# Fitting a nanobody to a DUF3168 domain

A surface that sets hydrocarbon side chains beside polar amides poses a double problem: a binder must cover the greasy parts without burying polar groups unpartnered. The surface here belongs to a DUF3168 domain-containing protein from Pseudonocardiaceae, and the binder is a nanobody. Both the structures and the binding changes described below come from a computational model, with nothing measured.

Target sequence: MRTVSEAAQQIETALKTVDKLRLYQLDDDDIDPPGLVLGPPQLTWDGYGPAPTTATFLVFLVVAVDERALERLWQFVGPVAAALDTVQDAVVQSADPGAYPAGSQNLPCYSLSVEVSL

Starting nanobody: QVQLVESGGGLVQTGGSLRLSCAASGRTGSIYATGWFRQAPGKEREFVSSISWDGSIIFYANSVKGRFTISRDNAKNTVYLQMNSLKAEDTAVYYCAATTEPSPFIYLLDLYDYWGQGTQVTVSS

In silico complex, binder last:
């Protein structure tokens, strides 16, 4: 059993091992792509106790805008998912393409959903 | 079917400004995103900026970020590109393009099915 804060730290530690990708906070406006952003988790209670039993994190993989952006996203998605798979009882559920808001523009993005049993 | 007409190109000195307009006609309600691309002589057409129909997604090429601003006026079915601090390397034919297919990848040239005929922008010293 672990707390939400402990799970978040384990996710952060794993993400920091991915080569060439700096980890940013959700509200950073000065992202220098490529990089990762860790969002706050959705919390779920699957039992009667007061503590949440599941945390689902969103991890945003962002790259620079250019004609090769999709190729770069595809190059990084595997390594990011592999790093997340090292976290105990964590399962990468999906990676969805998107556009990450970064100040006055968007950045090309994949959003990875990571479910963690607490 | 969608038709696009660019206007606002011309000759301007380095450091100057121009505003390009892209007026859409036809089935304009089907437009998901509008983009600006440019092509200099002997070069491939390259992405400049794009905006989704509701303005929620905006992209800029790194070479124009901070100098160019894309905007839209849905009442006039027109997308604008305000170009400030112009440089010689901005000299090109600027093309407006539109797609009707929803996608987060509105910076990709192959997404766009409808193209205008282009407007020349020339930046001189």

Numbering runs sequentially along each chain and follows no antibody scheme. At the outset, the nanobody's CDR2 lies along the target strand carrying N106, while CDR3 reaches from target P97 to the helix bearing A69 and L70. Each trial alters the working design, the best so far, and is compared with it. Changes carry forward only when they improve on it.

## Trial 1: P104F

P104F lowers the predicted affinity sharply. The CDR3 proline rests against target P97 and G98, whereas the phenylalanine variant has no reliable pose. A large aromatic ring may fit poorly against this stretch of strand, or the loop may miss proline's rigidity.

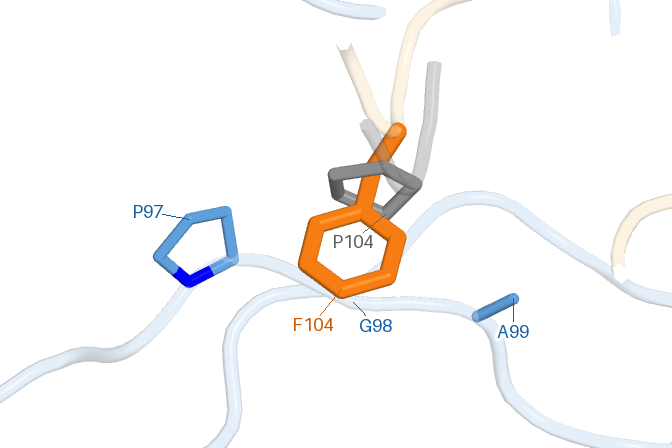
P104F near target P97, G98 and A99, with the old side chain gray, the new one orange and the target's residues blue. These views use one predicted model apiece and draw its polar contacts as dashes; a bond that most other predictions lack is treated as absent in the text.

## Trial 2: S56R/I58P

With S56R/I58P introduced, the computed affinity falls steeply. In CDR2, S56 only grazes target N106, but the I58 backbone hydrogen-bonds to that residue, including a main-chain pairing. The variant cannot be placed with confidence. Proline lacks an amide hydrogen and could disrupt the pairing, although the arginine may also contribute.

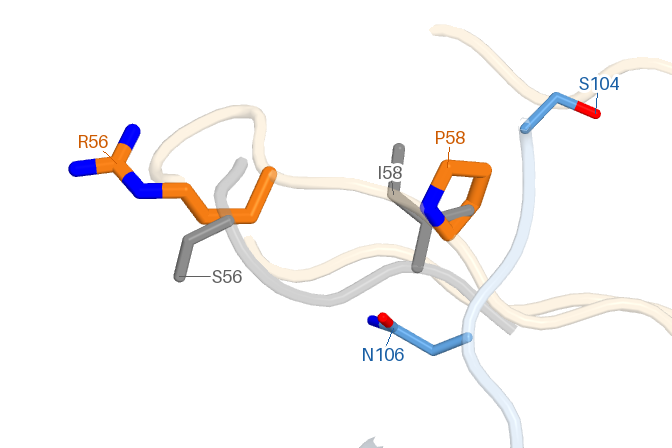
S56R/I58P beside target S104 and N106.

## Trial 3: I57S/P104T

With I57S/P104T, the modelled association deteriorates greatly. Binder I57 lies against target A99 and N106, and binder P104 against target P97 and G98. Small hydroxyl-bearing residues at both positions leave no dependable pose, perhaps because too much nonpolar contact is lost.

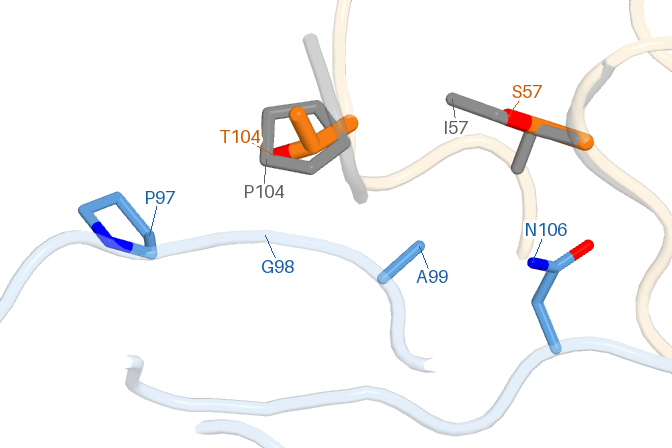
I57S/P104T with target P97, G98, A99 and N106.

## Trial 4: F105K/Y107L

F105K/Y107L brings a large drop in predicted affinity. In CDR3, F105 covers target L70 and P97, while Y107 covers target V65, A69 and P108. Without these rings, the binding geometry is uncertain. Burying lysine's charge on such a nonpolar patch would be costly, but the two changes cannot be judged separately.

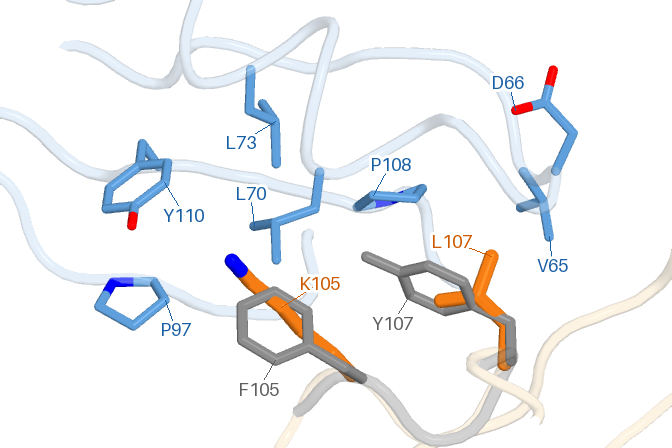
F105K/Y107L, laid onto the earlier design's pose, near target V65, L70, L73, P97 and P108.

## Trial 5: S56G/F59G

With S56G/F59G in place, the computed affinity plunges. Binder F59 spans target V65, A99, N106, L107 and P108, far more surface than binder S56 reaches. No convincing complex emerges, plausibly because removing the ring leaves a gap and the glycines loosen CDR2.

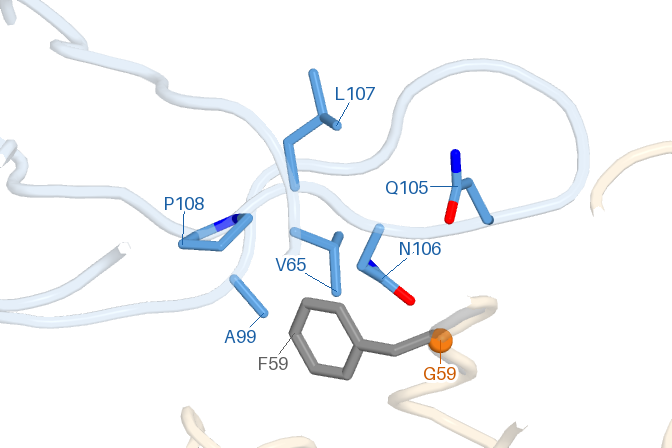
F59G, laid onto the earlier design's pose, among target V65, A99, N106, L107 and P108.

## Trial 6: I58S

With I58S, the predicted association weakens, and the pose becomes unreliable. Binder I58 holds target N106 through its backbone, which serine shares, so the contacts alone do not explain the loss. The isoleucine side chain may help keep that backbone in position.

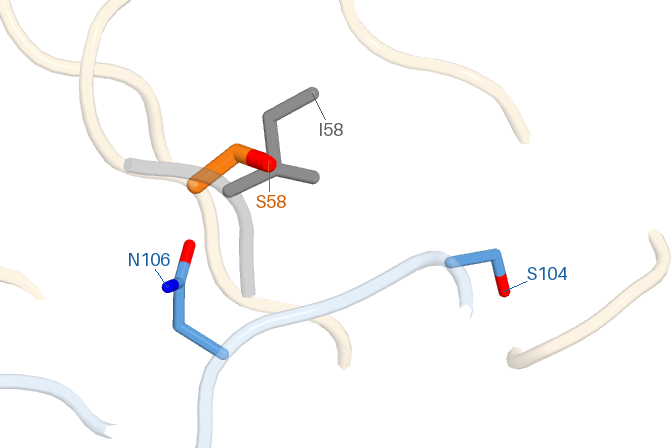
I58S next to target S104 and N106.

## Trial 7: S56P/I57V

S56P/I57V leaves the predicted affinity about the same. Binder P56 brushes target N106 as serine does, and V57 keeps isoleucine's contacts with target A99 and N106. Valine is also nonpolar and branched at the β-carbon, which may explain the tolerance. The working design remains the starting sequence.

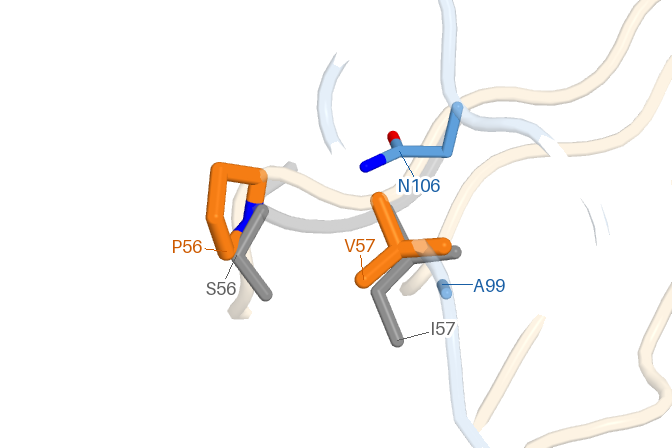
S56P/I57V alongside target A99 and N106.

## Trial 8: P104Q/Y107M

With P104Q/Y107M introduced, the computed affinity rises. Binder Q104 retains the contacts with target P97 and G98, so proline is not essential there. Binder M107 keeps target V65 and P108 but gives up A69.

Elsewhere, binder F105 extends to target L73 and P108, while binder F59 loses target A99. The more flexible side chains may let F105 settle further into the hydrophobic patch. Both changes enter the working design, and neither can take the credit alone.

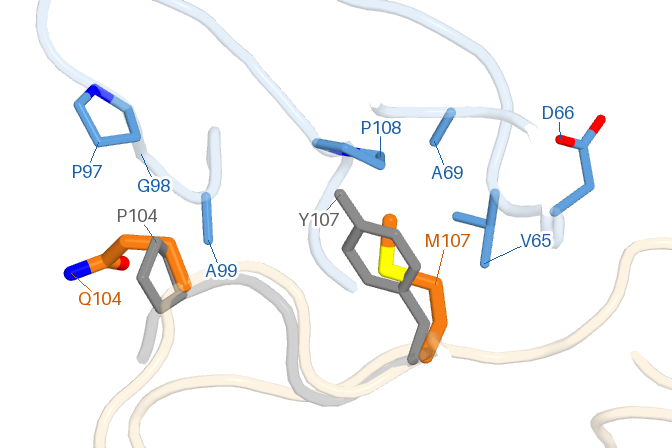
P104Q/Y107M with target V65, A69, P97, G98 and P108.

## Trial 9: I57L/F59W

With I57L/F59W, the modelled association becomes much weaker. In the working design, I57 meets target A99, and F59 meets target V65, N106, L107 and P108. The variant finds no trustworthy pose. Both replacements are hydrophobic, which suggests a problem of shape: tryptophan is larger, and leucine branches further from the backbone.

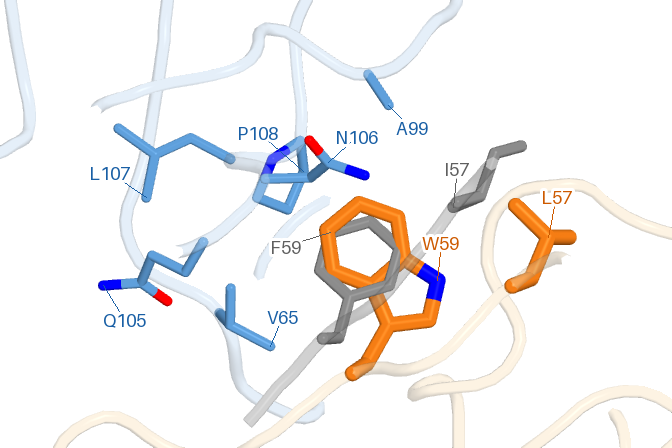
I57L/F59W near target V65, A99, N106, L107 and P108.

## Trial 10: I58L/F59Q

I58L/F59Q cuts the predicted affinity heavily. The changes affect both the binder residue that hydrogen-bonds to target N106 and the ring covering target V65 and P108, and the resulting placement is uncertain. Glutamine's amide may be poorly satisfied on that nonpolar surface, while leucine may support the backbone differently.

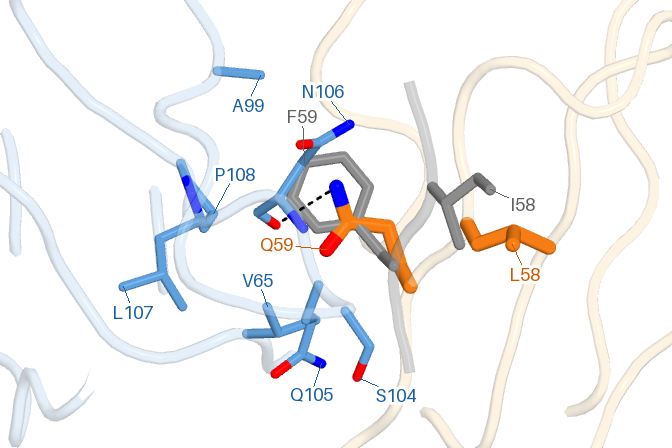
I58L/F59Q beside target V65, N106, L107 and P108.

## Trial 11: F59M

With F59M in place, the computed affinity increases. Methionine keeps the ring's contacts with target V65, N106 and P108 but drops L107. Binder I57 regains target N106, and binder L108 eases away from target E67.

The gain belongs to this single change, even though the new residue touches less of the target. A flexible, nonpolar thioether probably fits the space more comfortably than a rigid ring. F59M joins the working design.

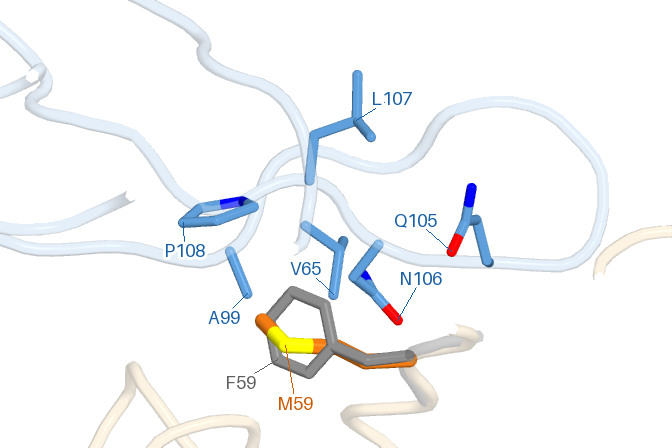
F59M among target V65, A99, N106, L107 and P108.

## Trial 12: I57E/L108M

With I57E/L108M, the predicted association worsens greatly. Binder E57 still meets target A99 but loses N106, while binder M108, like leucine, hardly reaches target E67. Binder K65 picks up target Q105, yet the pair still fails. The likelier cost is stripping water from a carboxylate beside the target alanine's methyl group.

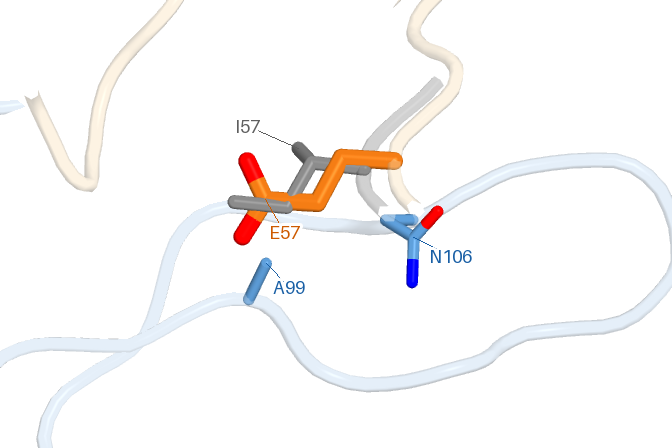
I57E next to target A99 and N106.

## Trial 13: I57F/I58V

I57F/I58V reduces the predicted affinity by a wide margin. Binder V58 preserves the hydrogen bonds to target N106, but F57 loses its packing there and keeps only target A99. Binder Q104 also slips off target P97, while binder K65 and L108 gain target Q105 and L70, respectively. The bulky ring may shift the fit, and intact hydrogen bonds do not rescue it.

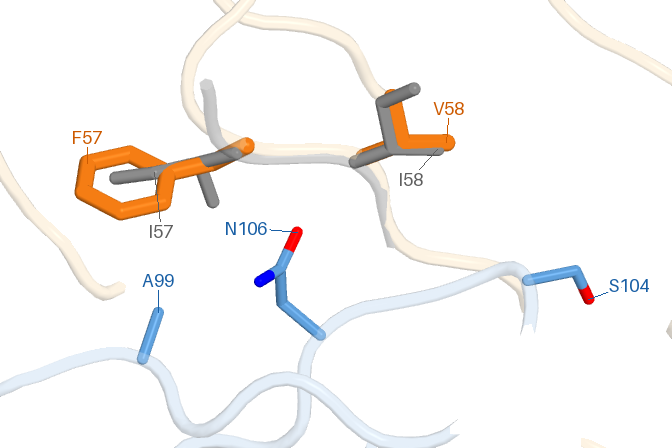
I57F/I58V with target A99, S104 and N106.

## Trial 14: I58G/F105S

With I58G/F105S introduced, the computed affinity drops severely, and no credible pose remains. Serine cannot fill the space that binder F105 occupies against target L70, L73, P97 and P108. Glycine may also loosen the backbone that pairs with target N106. Either change could account for the loss.

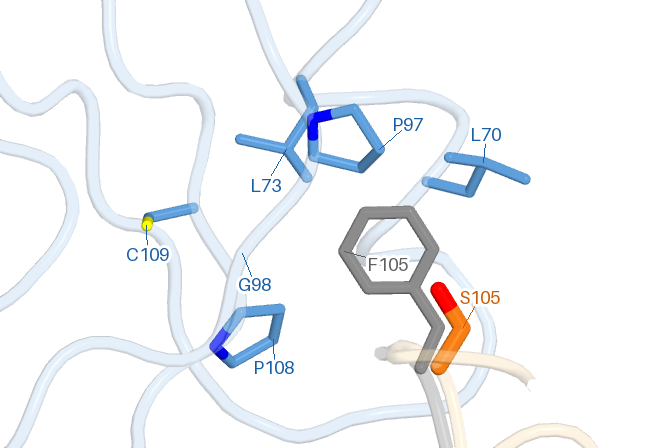
F105S, laid onto the earlier design's pose, facing target L70, L73, P97, P108 and C109.

## Trial 15: Q104Y/L108R

With Q104Y/L108R, the modelled association deteriorates sharply. Binder Q104 lies on target P97 and G98, and binder L108 skims target E67. Arginine could in principle pair with that glutamate, but the pose is too uncertain to support such a contact. The result echoes P104F and suggests again that aromatic rings fit poorly at binder position 104.

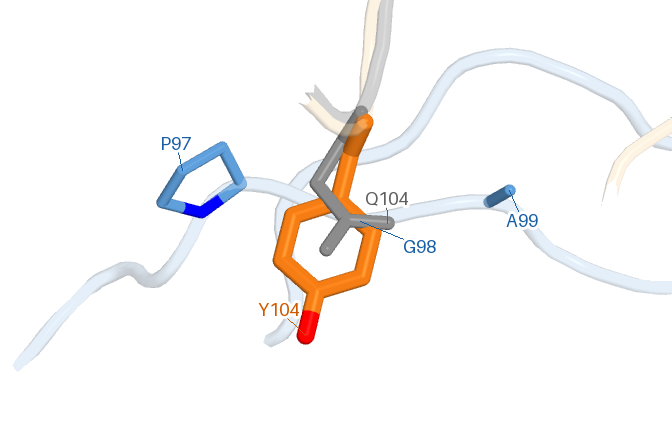
Q104Y near target P97, G98 and A99.

## Trial 16: M59F/Q104E

M59F/Q104E keeps the predicted affinity roughly unchanged. The restored ring recovers target L107, binder E104 retains target P97 and G98, and binder K65 gains target Q105. Since methionine outperforms phenylalanine in trial 11, glutamate may be offsetting a small cost, though it is not tested alone. The working design keeps M59 and Q104.

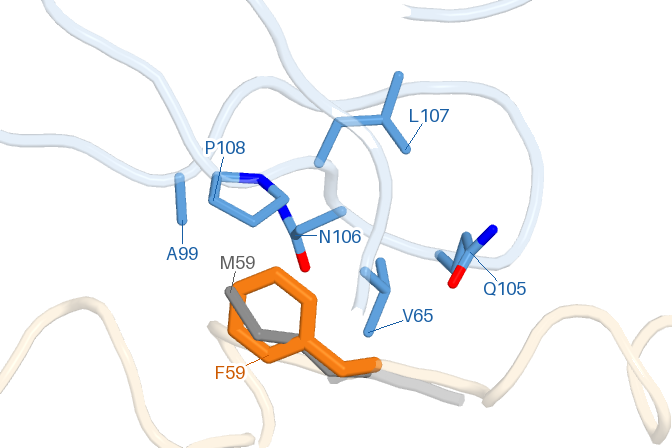
M59F among target V65, A99, N106, L107 and P108.

## Trial 17: I57L/L108Y

With I57L/L108Y in place, the computed affinity falls. Binder L57 holds target N106 but loses A99, while binder Y108 reaches target L70 in place of leucine's glancing contact with E67. Leucine and isoleucine are isomers, so if position 57 is responsible, the branch point probably matters more than size.

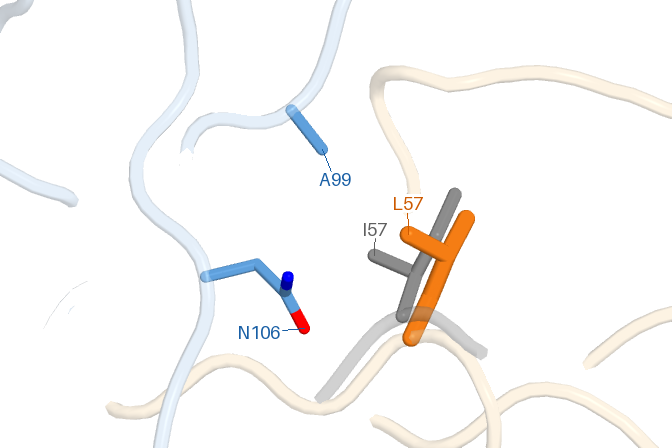
I57L beside target A99 and N106.

## Trial 18: M107F/D110Y

With M107F/D110Y, the predicted association improves. Binder F107 keeps target V65 and P108 and recovers A69, which the original tyrosine also reaches. In CDR3, D110 has no persistent contact, and its tyrosine replacement only brushes target L70.

Elsewhere, binder M59 gains target A99, binder K65 meets target Q105, and the framework's N62 forms a main-chain hydrogen bond with target V65. Fuller coverage of the nonpolar patch may seat the whole nanobody better, although the two contributions remain unseparated. Both changes are kept.

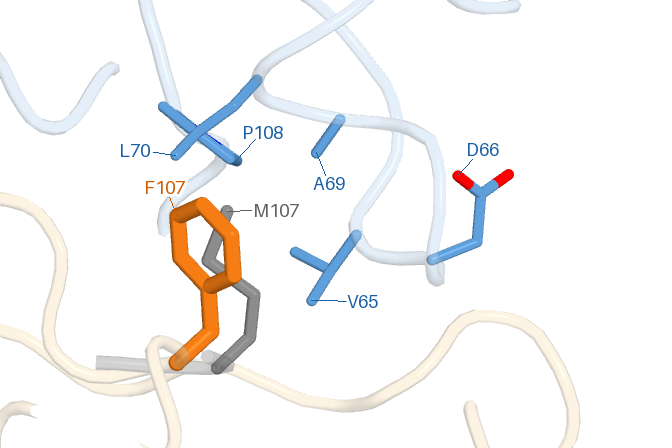
M107F with target V65, A69, L70 and P108.

## The resulting design

The best design overall carries F59M/P104Q/Y107F/D110Y relative to the start. Its predicted binding is far stronger, and its interface is modelled with confidence.

Final nanobody: QVQLVESGGGLVQTGGSLRLSCAASGRTGSIYATGWFRQAPGKEREFVSSISWDGSIIMYANSVKGRFTISRDNAKNTVYLQMNSLKAEDTAVYYCAATTEPSQFIFLLYLYDYWGQGTQVTVSS

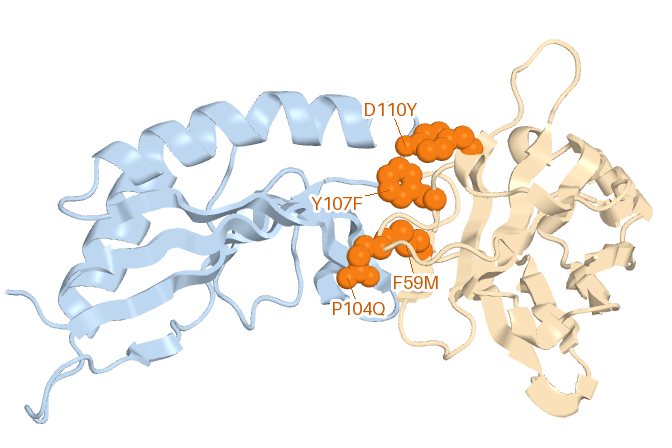
The whole final complex, with the target pale blue, the binder pale orange and the side chains that differ from the start as orange spheres.

## What this target asks of a binder

The predictions favor hydrogen bonding along the target's strand, combined with well-fitted nonpolar packing. The backbones of binder I58, Y60 and N62 engage target N106, Q105 and V65, respectively. In the binder's framework, F47 adds packing on target V65, and K65 on target Q105.

In CDR2, they favor isoleucine or valine at 57, against target A99 and N106, and isoleucine at 58. At 59, methionine is preferred over phenylalanine, ending up against target A99, N106 and P108.

In CDR3, they favor glutamine, or possibly glutamate, at 104, over target P97 and G98. Phenylalanine at 105 covers target L70, L73, P97, P108 and C109, and phenylalanine at 107 covers target V65, A69 and P108. Tyrosine at 110 accompanies a gain, but its own role is unresolved.

The clearest binder changes to avoid are phenylalanine at 104 and serine at 58, each unfavorable alone. Paired changes also argue against leucine, polar or aromatic residues at 57, proline or glycine at 58, glycine, glutamine or tryptophan at 59, tyrosine at 104, and lysine or serine at 105. Across these predictions, the fit of a side chain matters more than how much of the target it touches.